A nanobody against a DNA ligase D phosphoesterase domain

The surface this nanobody covered was mostly a continuous stretch of target chain, running from a loop through a short helix into another loop, with strand residues at its edges. It offered exposed backbone, aromatic rings and scattered charges. The target was the DNA ligase D 3'-phosphoesterase domain-containing protein of a Candidatus Aenigmatarchaeota archaeon. All structures and binding effects described here were computed, and none was measured.

Target sequence: MPEKKKIFVVHDHRSKQHHFDFRLQWKGSLKSWAIPKKIDPKNLTSRKLAIPTENHPLSYASFQGTIQEGYGKGTVKIWDSGEWEPISLKENKWVFTLKGKRLKGTFVLVRFPAGWLFFKKKS

Starting nanobody: QVQLQESGGGLVQPGGSLRLSCAASGSISDNIELGWYRQAPGKQRELVAAILPRGRRAYADSVKGRFTISRDNAKNTVYLQMNSLKPEDTAVYYCTAWLLTSTNDYWGQGTQVTVSS

The predicted pose of the binder on its target:
């Protein structure tokens, strides 16, 4: 049977420390990484730091709004969304496709000593 | 297992207020995400307000400044205070709970809120 399509979302989180939250539907939740640098659609092959953060329920993928107090106070907007498909998921390296409006093609999340690196593979 | 039951819905005039309650029958720990969603006829469910991990509170743009989510751990209850209600707030409101280490979402049966003159 064909697998059900899996969603991804990128939240633009404008807080004291502006960052992007990259979220993949995996095993019933949104597995998430914070990316402190701006994701530039014209330069996706450069490697960007991605810091694992807490998982969220799948329904959080559609959220846009405000976190009013505490850690991460600020606004949250959807910057990109779409479907993703795994290619290879190893403990320290995830290779997958994204079918978003901005993020399209093959991407990598790979572990290194200070966290993870997120980037688009070159063709 | 967690069971959730909403109460406090009803008919209210524009500009009015309602307070929704969500009683939980299982333990709610600081590690879960708690939320209120709503669904109007023919529309997709939307997150209205949530208590995120570490106690952070999040609100949809459509309700900011008007709705407040809170919890009372002693009563094992989550609240949604809805002020300055508009006809656009008419929907079935669902309480949700999500354990950070689990794939299980818990949802209440929903409570109808109708804002009409």
């Amino acid at each position: 049977m064909p697998e059900k399509k899996k969603i991804f979302v990128v939240h633009d989180h404008r807080s004291k420390q502006h960052h992007f939250d990259f979220r993949l539907q995996w095993k019933g939740s949104l597995k998430s990484w914070a990316i402190p640098k701006k994701i530039d659609p014209k330069n996706l092959t450069s490697r960007k730091l991605a810091i694992p953060t807490e998982n969220h329920p799948l329904s959080y993928a559609s959220f846009q709004g405000t976190i009013q107090e505490g850690y991460g106070k600020g606004t949250v907007k959807i910057w990109d969304s779409g479907e993703w498909e795994p290619i290879s998921l190893k403990e320290n390296k995830w290779v997958f496709t994204l079918k978003g409006k901005r993020l399209k093609g093959t991407f990598v999340l790979v572990r290194f000593p200070a966290g993870w690196l997120f980037f688009k593979k070159k063709s | 297992q967690v069971q959730l039951q909403e109460s406090g819905g009803g008919l209210v005039q524009p500009g009015g207020s309602l307070r929704l309650s969500c009683a939980a029958s299982g333990s709610i720990s600081d590690n879960i995400e708690l939320g209120w969603y709503r669904q109007a006829p023919g529309k997709q469910r939307e997150l209205v307000a949530a208590i995120l991990p570490r106690g952070r509170r999040a609100y949809a743009d459509s309700v900011k400044g008007r709705f407040t989510i809170s919890r009372d751990n002693a009563k094992n209850t989550v609240y949604l205070q809805m002020n300055s209600l508009k006809p656009e707030d008419t929907a079935v409101y669902y309480c949700t709970a999500w354990l950070l280490t689990s794939t299980n979402d818990y949802w209440g049966q929903g409570t109808q809120v109708t804002v009409s003159s």

Residues are numbered sequentially along each chain, without an antibody numbering scheme. In the starting model, the binder's CDR2 lay along target residues T66 to Y71 and reached target E54 with its arginines. Binder E33 in CDR1 and W98 in CDR3 met the region around target H56 and P57, while framework residues Y37 and L47 covered target S59, Y60 and F63. Each variant was built on, and compared with, the best design so far, called the incumbent.

With R56→Y in CDR2, the model suggested that the binder might well bind the target far less avidly. The arginine had formed a salt bridge with target E54 and rested against target I67 and Y71. The tyrosine variant could not be placed on the target with confidence, so its contacts were unknown. A tyrosine ring can pack but carries no positive charge, which made the missing salt bridge a plausible cause. The starting design remained the incumbent.

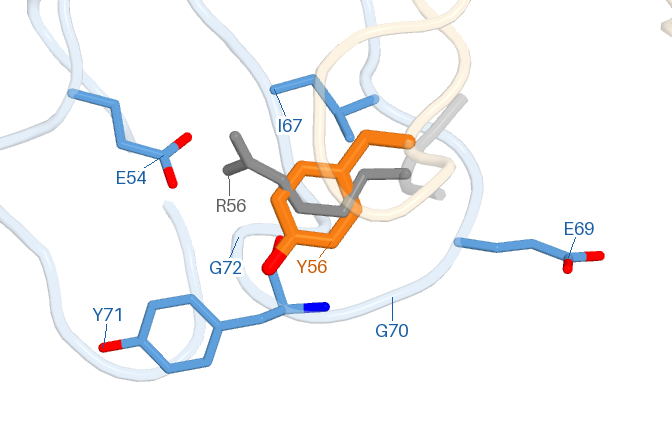
Binder R56→Y, with the old side chain in gray, the new one in orange and target residues, including E54, I67 and Y71, in blue. In every panel, a dashed line is a polar contact in that particular model; the text goes by what most predictions agree on, which may be fewer bonds.

Predicted affinity following Y59→P, also in CDR2, turned out much lower. The backbone of binder Y59 had hydrogen-bonded to that of target T66, while its ring lay against target Q68. No reliable complex emerged for the variant. Proline lacks an amide hydrogen and restricts the shape of the chain, so it probably disrupted this backbone pairing. Tyrosine was kept.

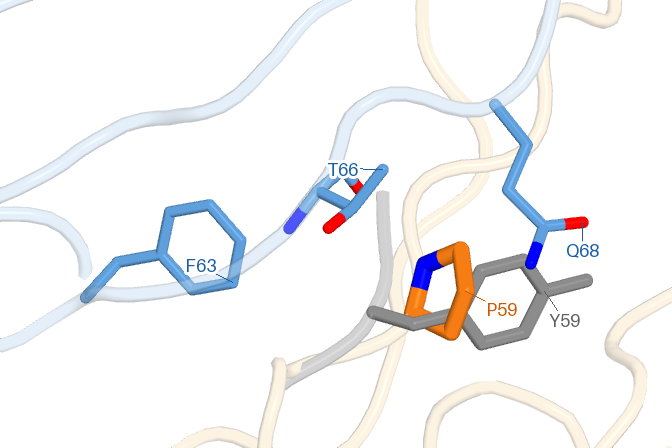
Binder Y59→P near target F63, T66 and Q68, with the variant laid onto the earlier design's pose.

With P53→I in CDR2, the modelled complex seemed more tightly bound. Both proline and isoleucine only grazed target E54. Elsewhere, the backbone of binder R57 gained a hydrogen bond to target E69, while binder L52 eased away from target I67 and binder D61 lost its salt bridge with target K77. These changes did not clearly explain the gain, although removing a rigid proline may have let the loop settle differently. This variant became the incumbent.

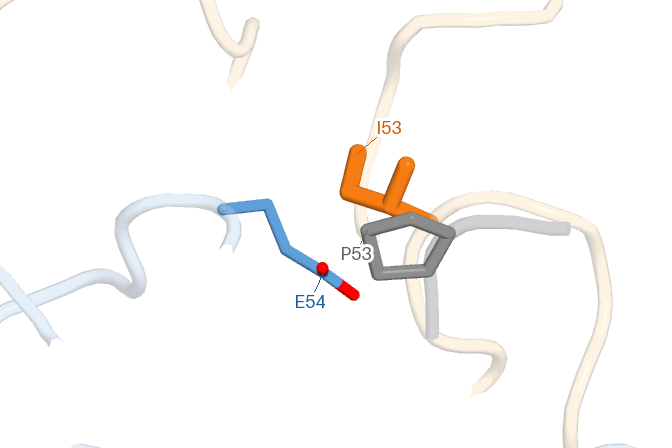
Binder P53→I beside target E54.

The substitution Y59→W was expected to leave the strength of the complex about unchanged. Tryptophan preserved the backbone hydrogen bond with target T66 and the contact with Q68, and its larger ring also lay against target T66 and K73. Binder L52 regained target I67, but binder R56 lost its hold on target Y71, and the bond from the R57 backbone to target E69 disappeared. The extra surface may simply have been offset by these losses. The incumbent stood.

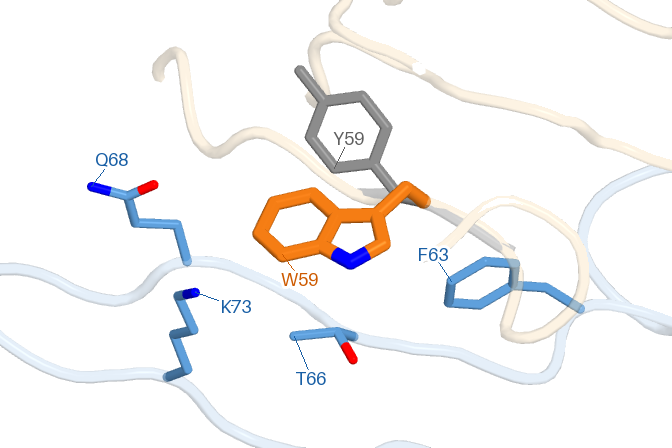
Binder Y59→W with target F63, T66, Q68 and K73.

With E33→Y in CDR1, the binder was predicted to bind about as avidly as before. The glutamate had hydrogen-bonded to target H56 and leaned on P57. Tyrosine gave up that bond, kept P57 and reached target Y60, while binder Y37 gained a hydrogen bond to the backbone of target S59. A polar contact had apparently been traded for ring packing of similar value, and the substitution was not carried forward.

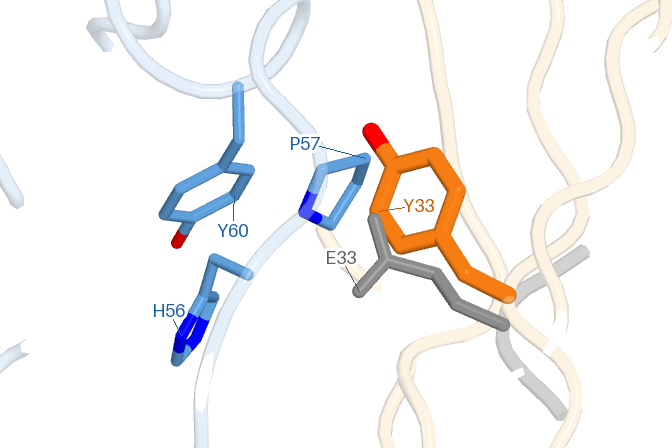
Binder E33→Y with target H56, P57 and Y60.

Computed affinity following L52→Y in CDR2 came out far lower. In the incumbent, this leucine made only glancing contact with target Y60 and I67, yet the variant had no dependable binding pose. Such light contacts did not account for so large a loss. A bulky ring may have crowded the interface or disturbed the shape of CDR2. Leucine stayed.

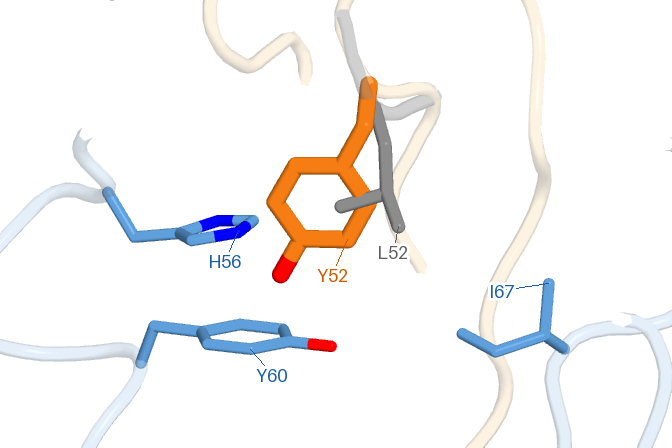
Binder L52→Y near target H56, Y60 and I67, with the variant superimposed on the earlier design's pose.

With W98→F in CDR3, the predicted complex appeared more tightly bound. The incumbent's tryptophan had rested on target N55, H56 and P57. Phenylalanine held these and also reached target S29, as tryptophan had in the starting design. Binder I53 now settled against target E54, while the R57 backbone lost its bond to target E69. The smaller ring seemed to fit this patch better while still supplying a flat, nonpolar face. The variant became the incumbent, carrying I53 and F98.

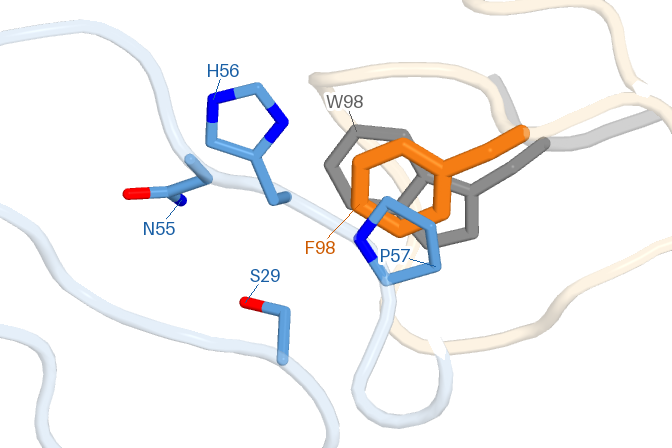
Binder W98→F with target S29, N55, H56 and P57.

The substitution Y59→L was expected to make little difference to binding. Leucine retained both the backbone bond with target T66 and the packing on Q68. Nearby, binder D61 gained a backbone-to-backbone hydrogen bond with target Q64, and binder K64 lost contact with target T66. Since tyrosine, tryptophan and leucine all served and proline did not, the position seemed to depend more on its backbone than on an aromatic ring. The incumbent was retained.

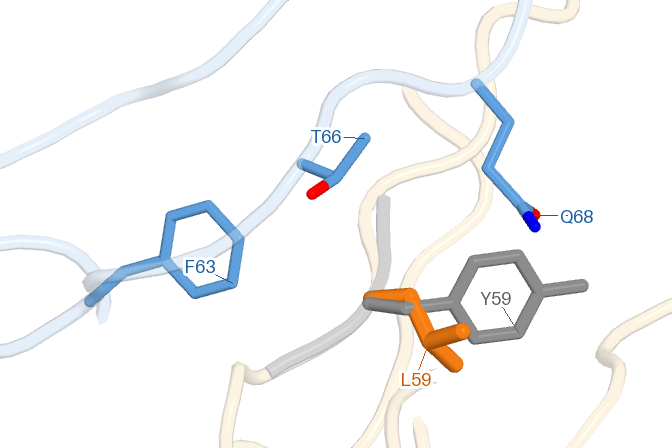
Binder Y59→L with target F63, T66 and Q68.

With R56→V, the prediction was that the binder would grip the target far less avidly. The arginine had paired with target E54, packed on Y71 and hydrogen-bonded to the Y71 backbone. The short valine lost all of this and merely brushed target I67 and E69, and a restored bond from the binder's R57 backbone to E69 did not compensate. With both a large and a small uncharged replacement faring badly, the position appeared to need arginine's reach and positive charge. Arginine was kept.

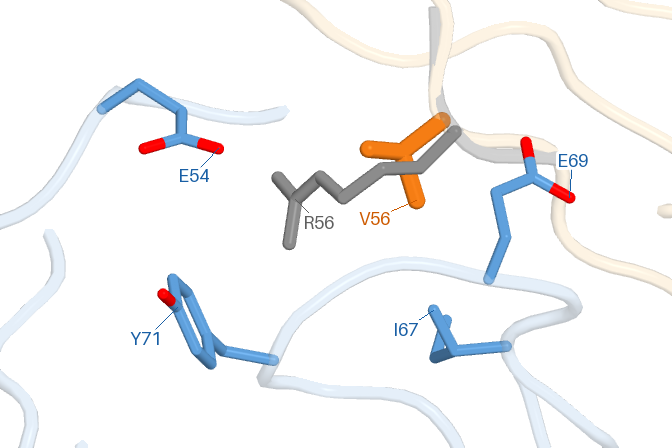
Binder R56→V with target E54, I67, E69 and Y71.

Predicted affinity following the paired substitutions R57→L in CDR2 and L100→V in CDR3 turned out higher. Leucine 57 kept the backbone pairing that arginine had made with target Q68. Valine 100 packed on target E54, as leucine had, and added a hydrogen bond from its backbone to target N55. Binder T103 also came to rest on target S29 and N55, while binder R56 lost its bond to the backbone of target Y71. A closer seating of CDR3 was a possible explanation, but neither substitution was tested alone, so the credit could not be assigned. Both entered the new incumbent.

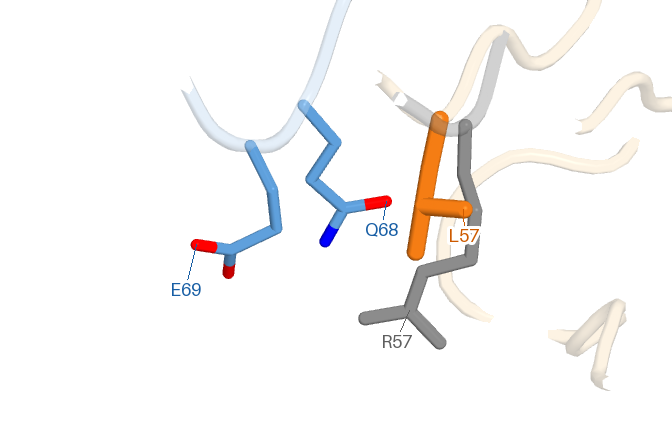
Binder R57→L, one of the paired substitutions, beside target Q68 and E69.

With L52→V, the modelled complex seemed much more loosely bound. Leucine had only skimmed target H56, Y60 and I67, but the valine variant yielded no trustworthy pose. A smaller side chain had now done as poorly as a larger one, and again the contacts did not explain it. Leucine's particular shape may have supported CDR2 or filled the space between the proteins. It was retained.

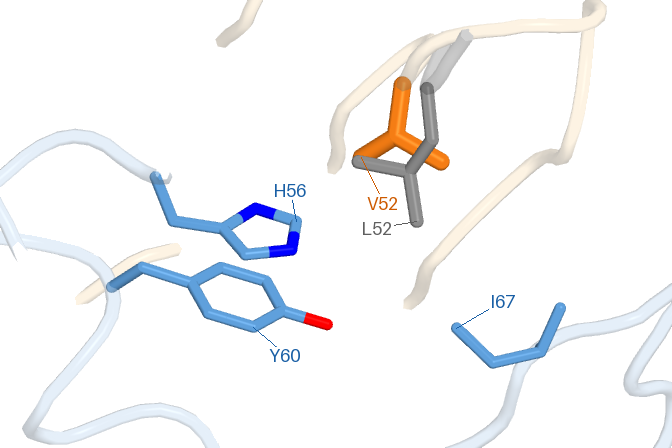
Binder L52→V with target H56, Y60 and I67.

The CDR3 substitution T103→N was expected to leave the complex about as stable as before. Threonine had packed on target S29 and N55. Asparagine stayed against S29 and hydrogen-bonded to N55, but the backbone bond from binder V100 to N55 was lost, as was the salt bridge between binder D61 and target K77, which had re-formed in the incumbent. One hydrogen bond to N55 seemed to have replaced another without net benefit. The incumbent stood.

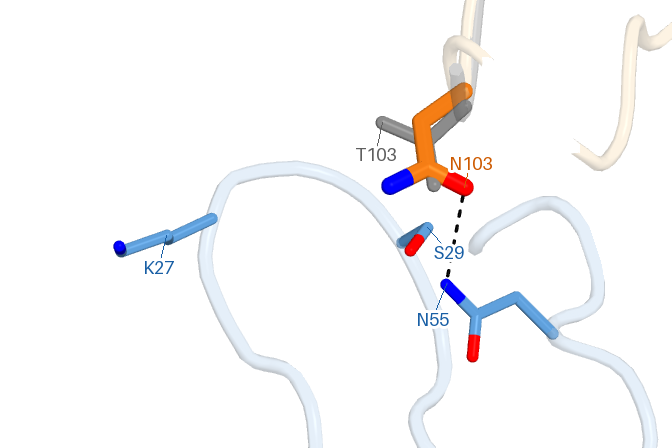
Binder T103→N with target K27, S29 and N55.

With F98→S, the binder was predicted to bind far less avidly. The phenylalanine ring had spanned target S29, N55, H56 and P57, whereas serine touched only P57. Binder T103 also slipped from target S29 and N55 toward G28. Shrinking tryptophan to phenylalanine had helped, but a small polar side chain probably left too much of this patch uncovered. Phenylalanine stayed.

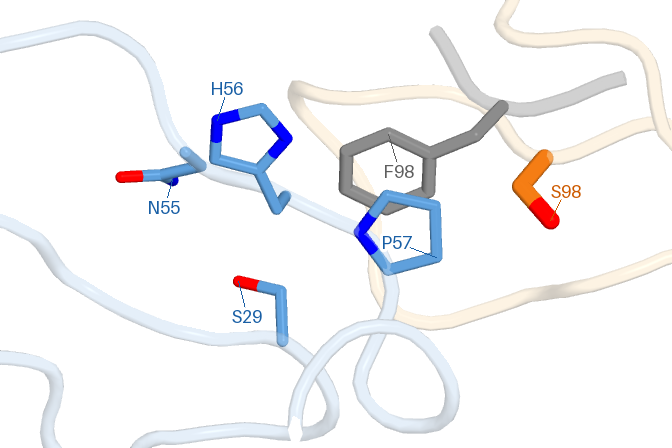
Binder F98→S with target S29, N55, H56 and P57.

Computed affinity following I32→Y in CDR1 was essentially unchanged. Neither side chain made lasting contact with the target, so the added ring apparently had nothing to engage. Binder T103 lost its packing on target S29 and N55 at no evident cost, suggesting that those contacts were dispensable. The substitution was not adopted.

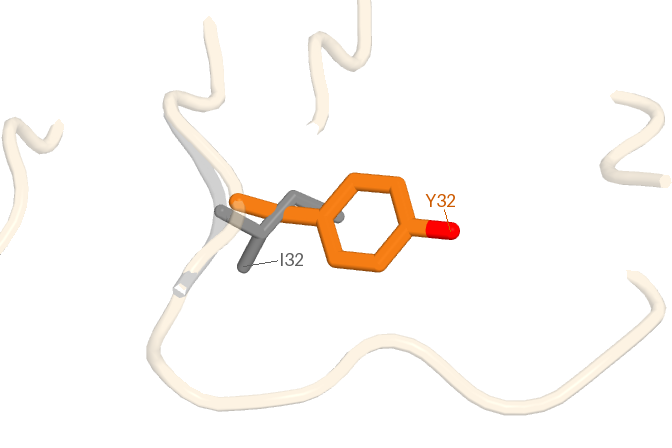
Binder I32→Y, with no target residue close enough to be drawn.

With L99→N in CDR3, the modelled complex seemed just as tightly bound. Although it sat between binder F98 and V100, neither leucine nor asparagine touched the target steadily, which probably explained why polarity mattered little here. Binder Y37 lost its hydrogen bond to target S59 without an apparent penalty. The incumbent was kept.

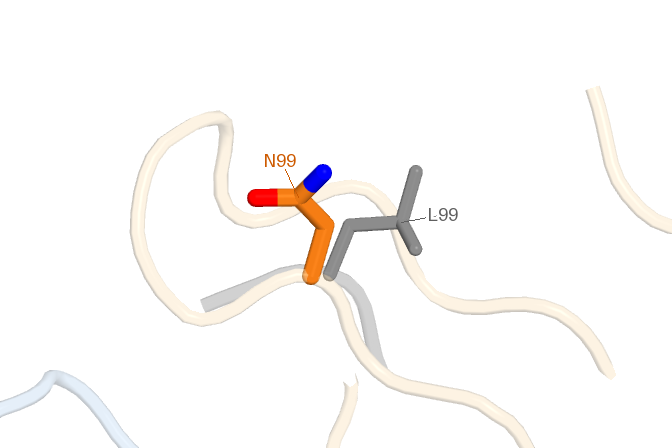
Binder L99→N, with no target residue near enough to show.

The substitution T101→V, also in CDR3, was expected to leave binding much as it was. Threonine and valine are similar in shape, differing by a hydroxyl versus a methyl group, and each only brushed target N55. The hydroxyl seemed to contribute little, and the incumbent remained.

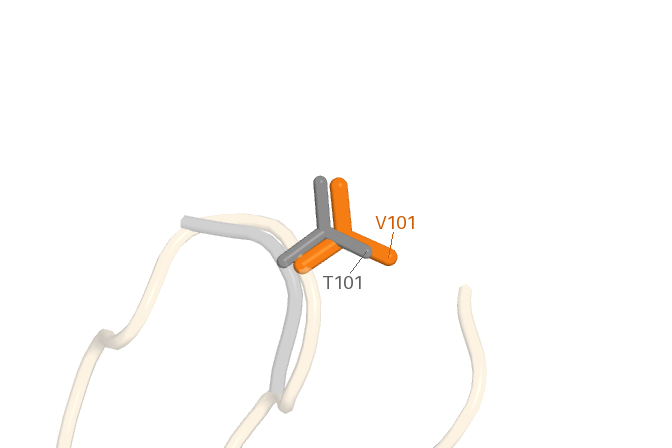
Binder T101→V, shown without target residues because none lay close enough.

With L57→E in CDR2, the model suggested that the binder might well bind just as before. Glutamate kept the backbone hydrogen bond with target Q68, although binder D61 again lost its salt bridge with target K77. That pairing had now survived positive, nonpolar and negative side chains, so position 57 appeared to act mainly through its main chain. Leucine was kept.

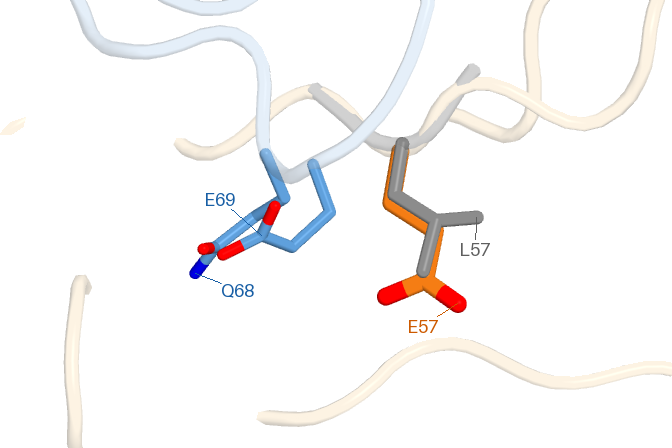
Binder L57→E beside target Q68 and E69.

The best design overall therefore carried P53→I, R57→L, W98→F and L100→V. It had a confidently modelled interface and was predicted to bind far better than the starting nanobody.

Final nanobody: QVQLQESGGGLVQPGGSLRLSCAASGSISDNIELGWYRQAPGKQRELVAAILIRGRLAYADSVKGRFTISRDNAKNTVYLQMNSLKPEDTAVYYCTAFLVTSTNDYWGQGTQVTVSS

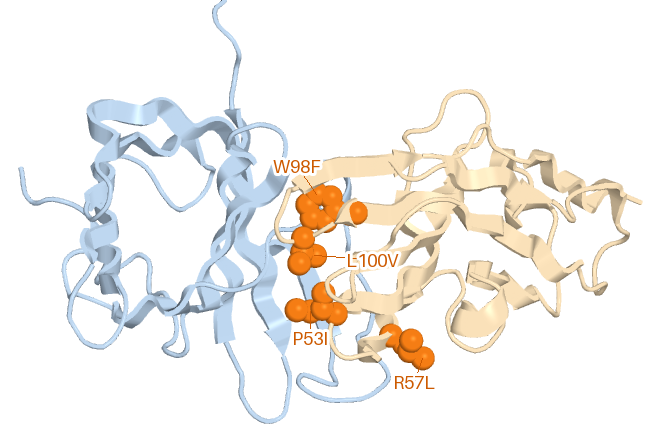
The whole final complex, with the target in pale blue, the binder in pale orange and the side chains that differ from the start as orange spheres.

The predictions favored a binder that paired its backbone with target T66 and Q68, through binder positions 59 and 57. Both positions accepted varied side chains, but proline at 59 was strongly disfavored. Side-chain identity mattered most at binder positions 56, 98 and 52. The models preferred arginine at 56, bridging to target E54 and resting on Y71; phenylalanine at 98, covering target S29, N55, H56 and P57; and leucine at 52, despite its light contacts. Uncharged replacements at 56, a small polar residue at 98, and either tyrosine or valine at 52 were the other changes to avoid.

Around those positions, the predictions favored isoleucine over proline at binder 53, and leucine at 57 together with valine at 100, with I53 and V100 both lying against target E54. Framework Y37 and L47, along with A58 in CDR2, covered target S59, Y60 and F63, though they were never varied. The substitutions tried at binder 32, 33, 99, 101 and 103 made little predicted difference, and the salt bridge to target K77 came and went without tracking the outcome. An added contact alone was no guarantee of better predicted binding: the models favored keeping the backbone pairing and the charge at target E54 satisfied, with a well-fitted ring over target H56 and P57.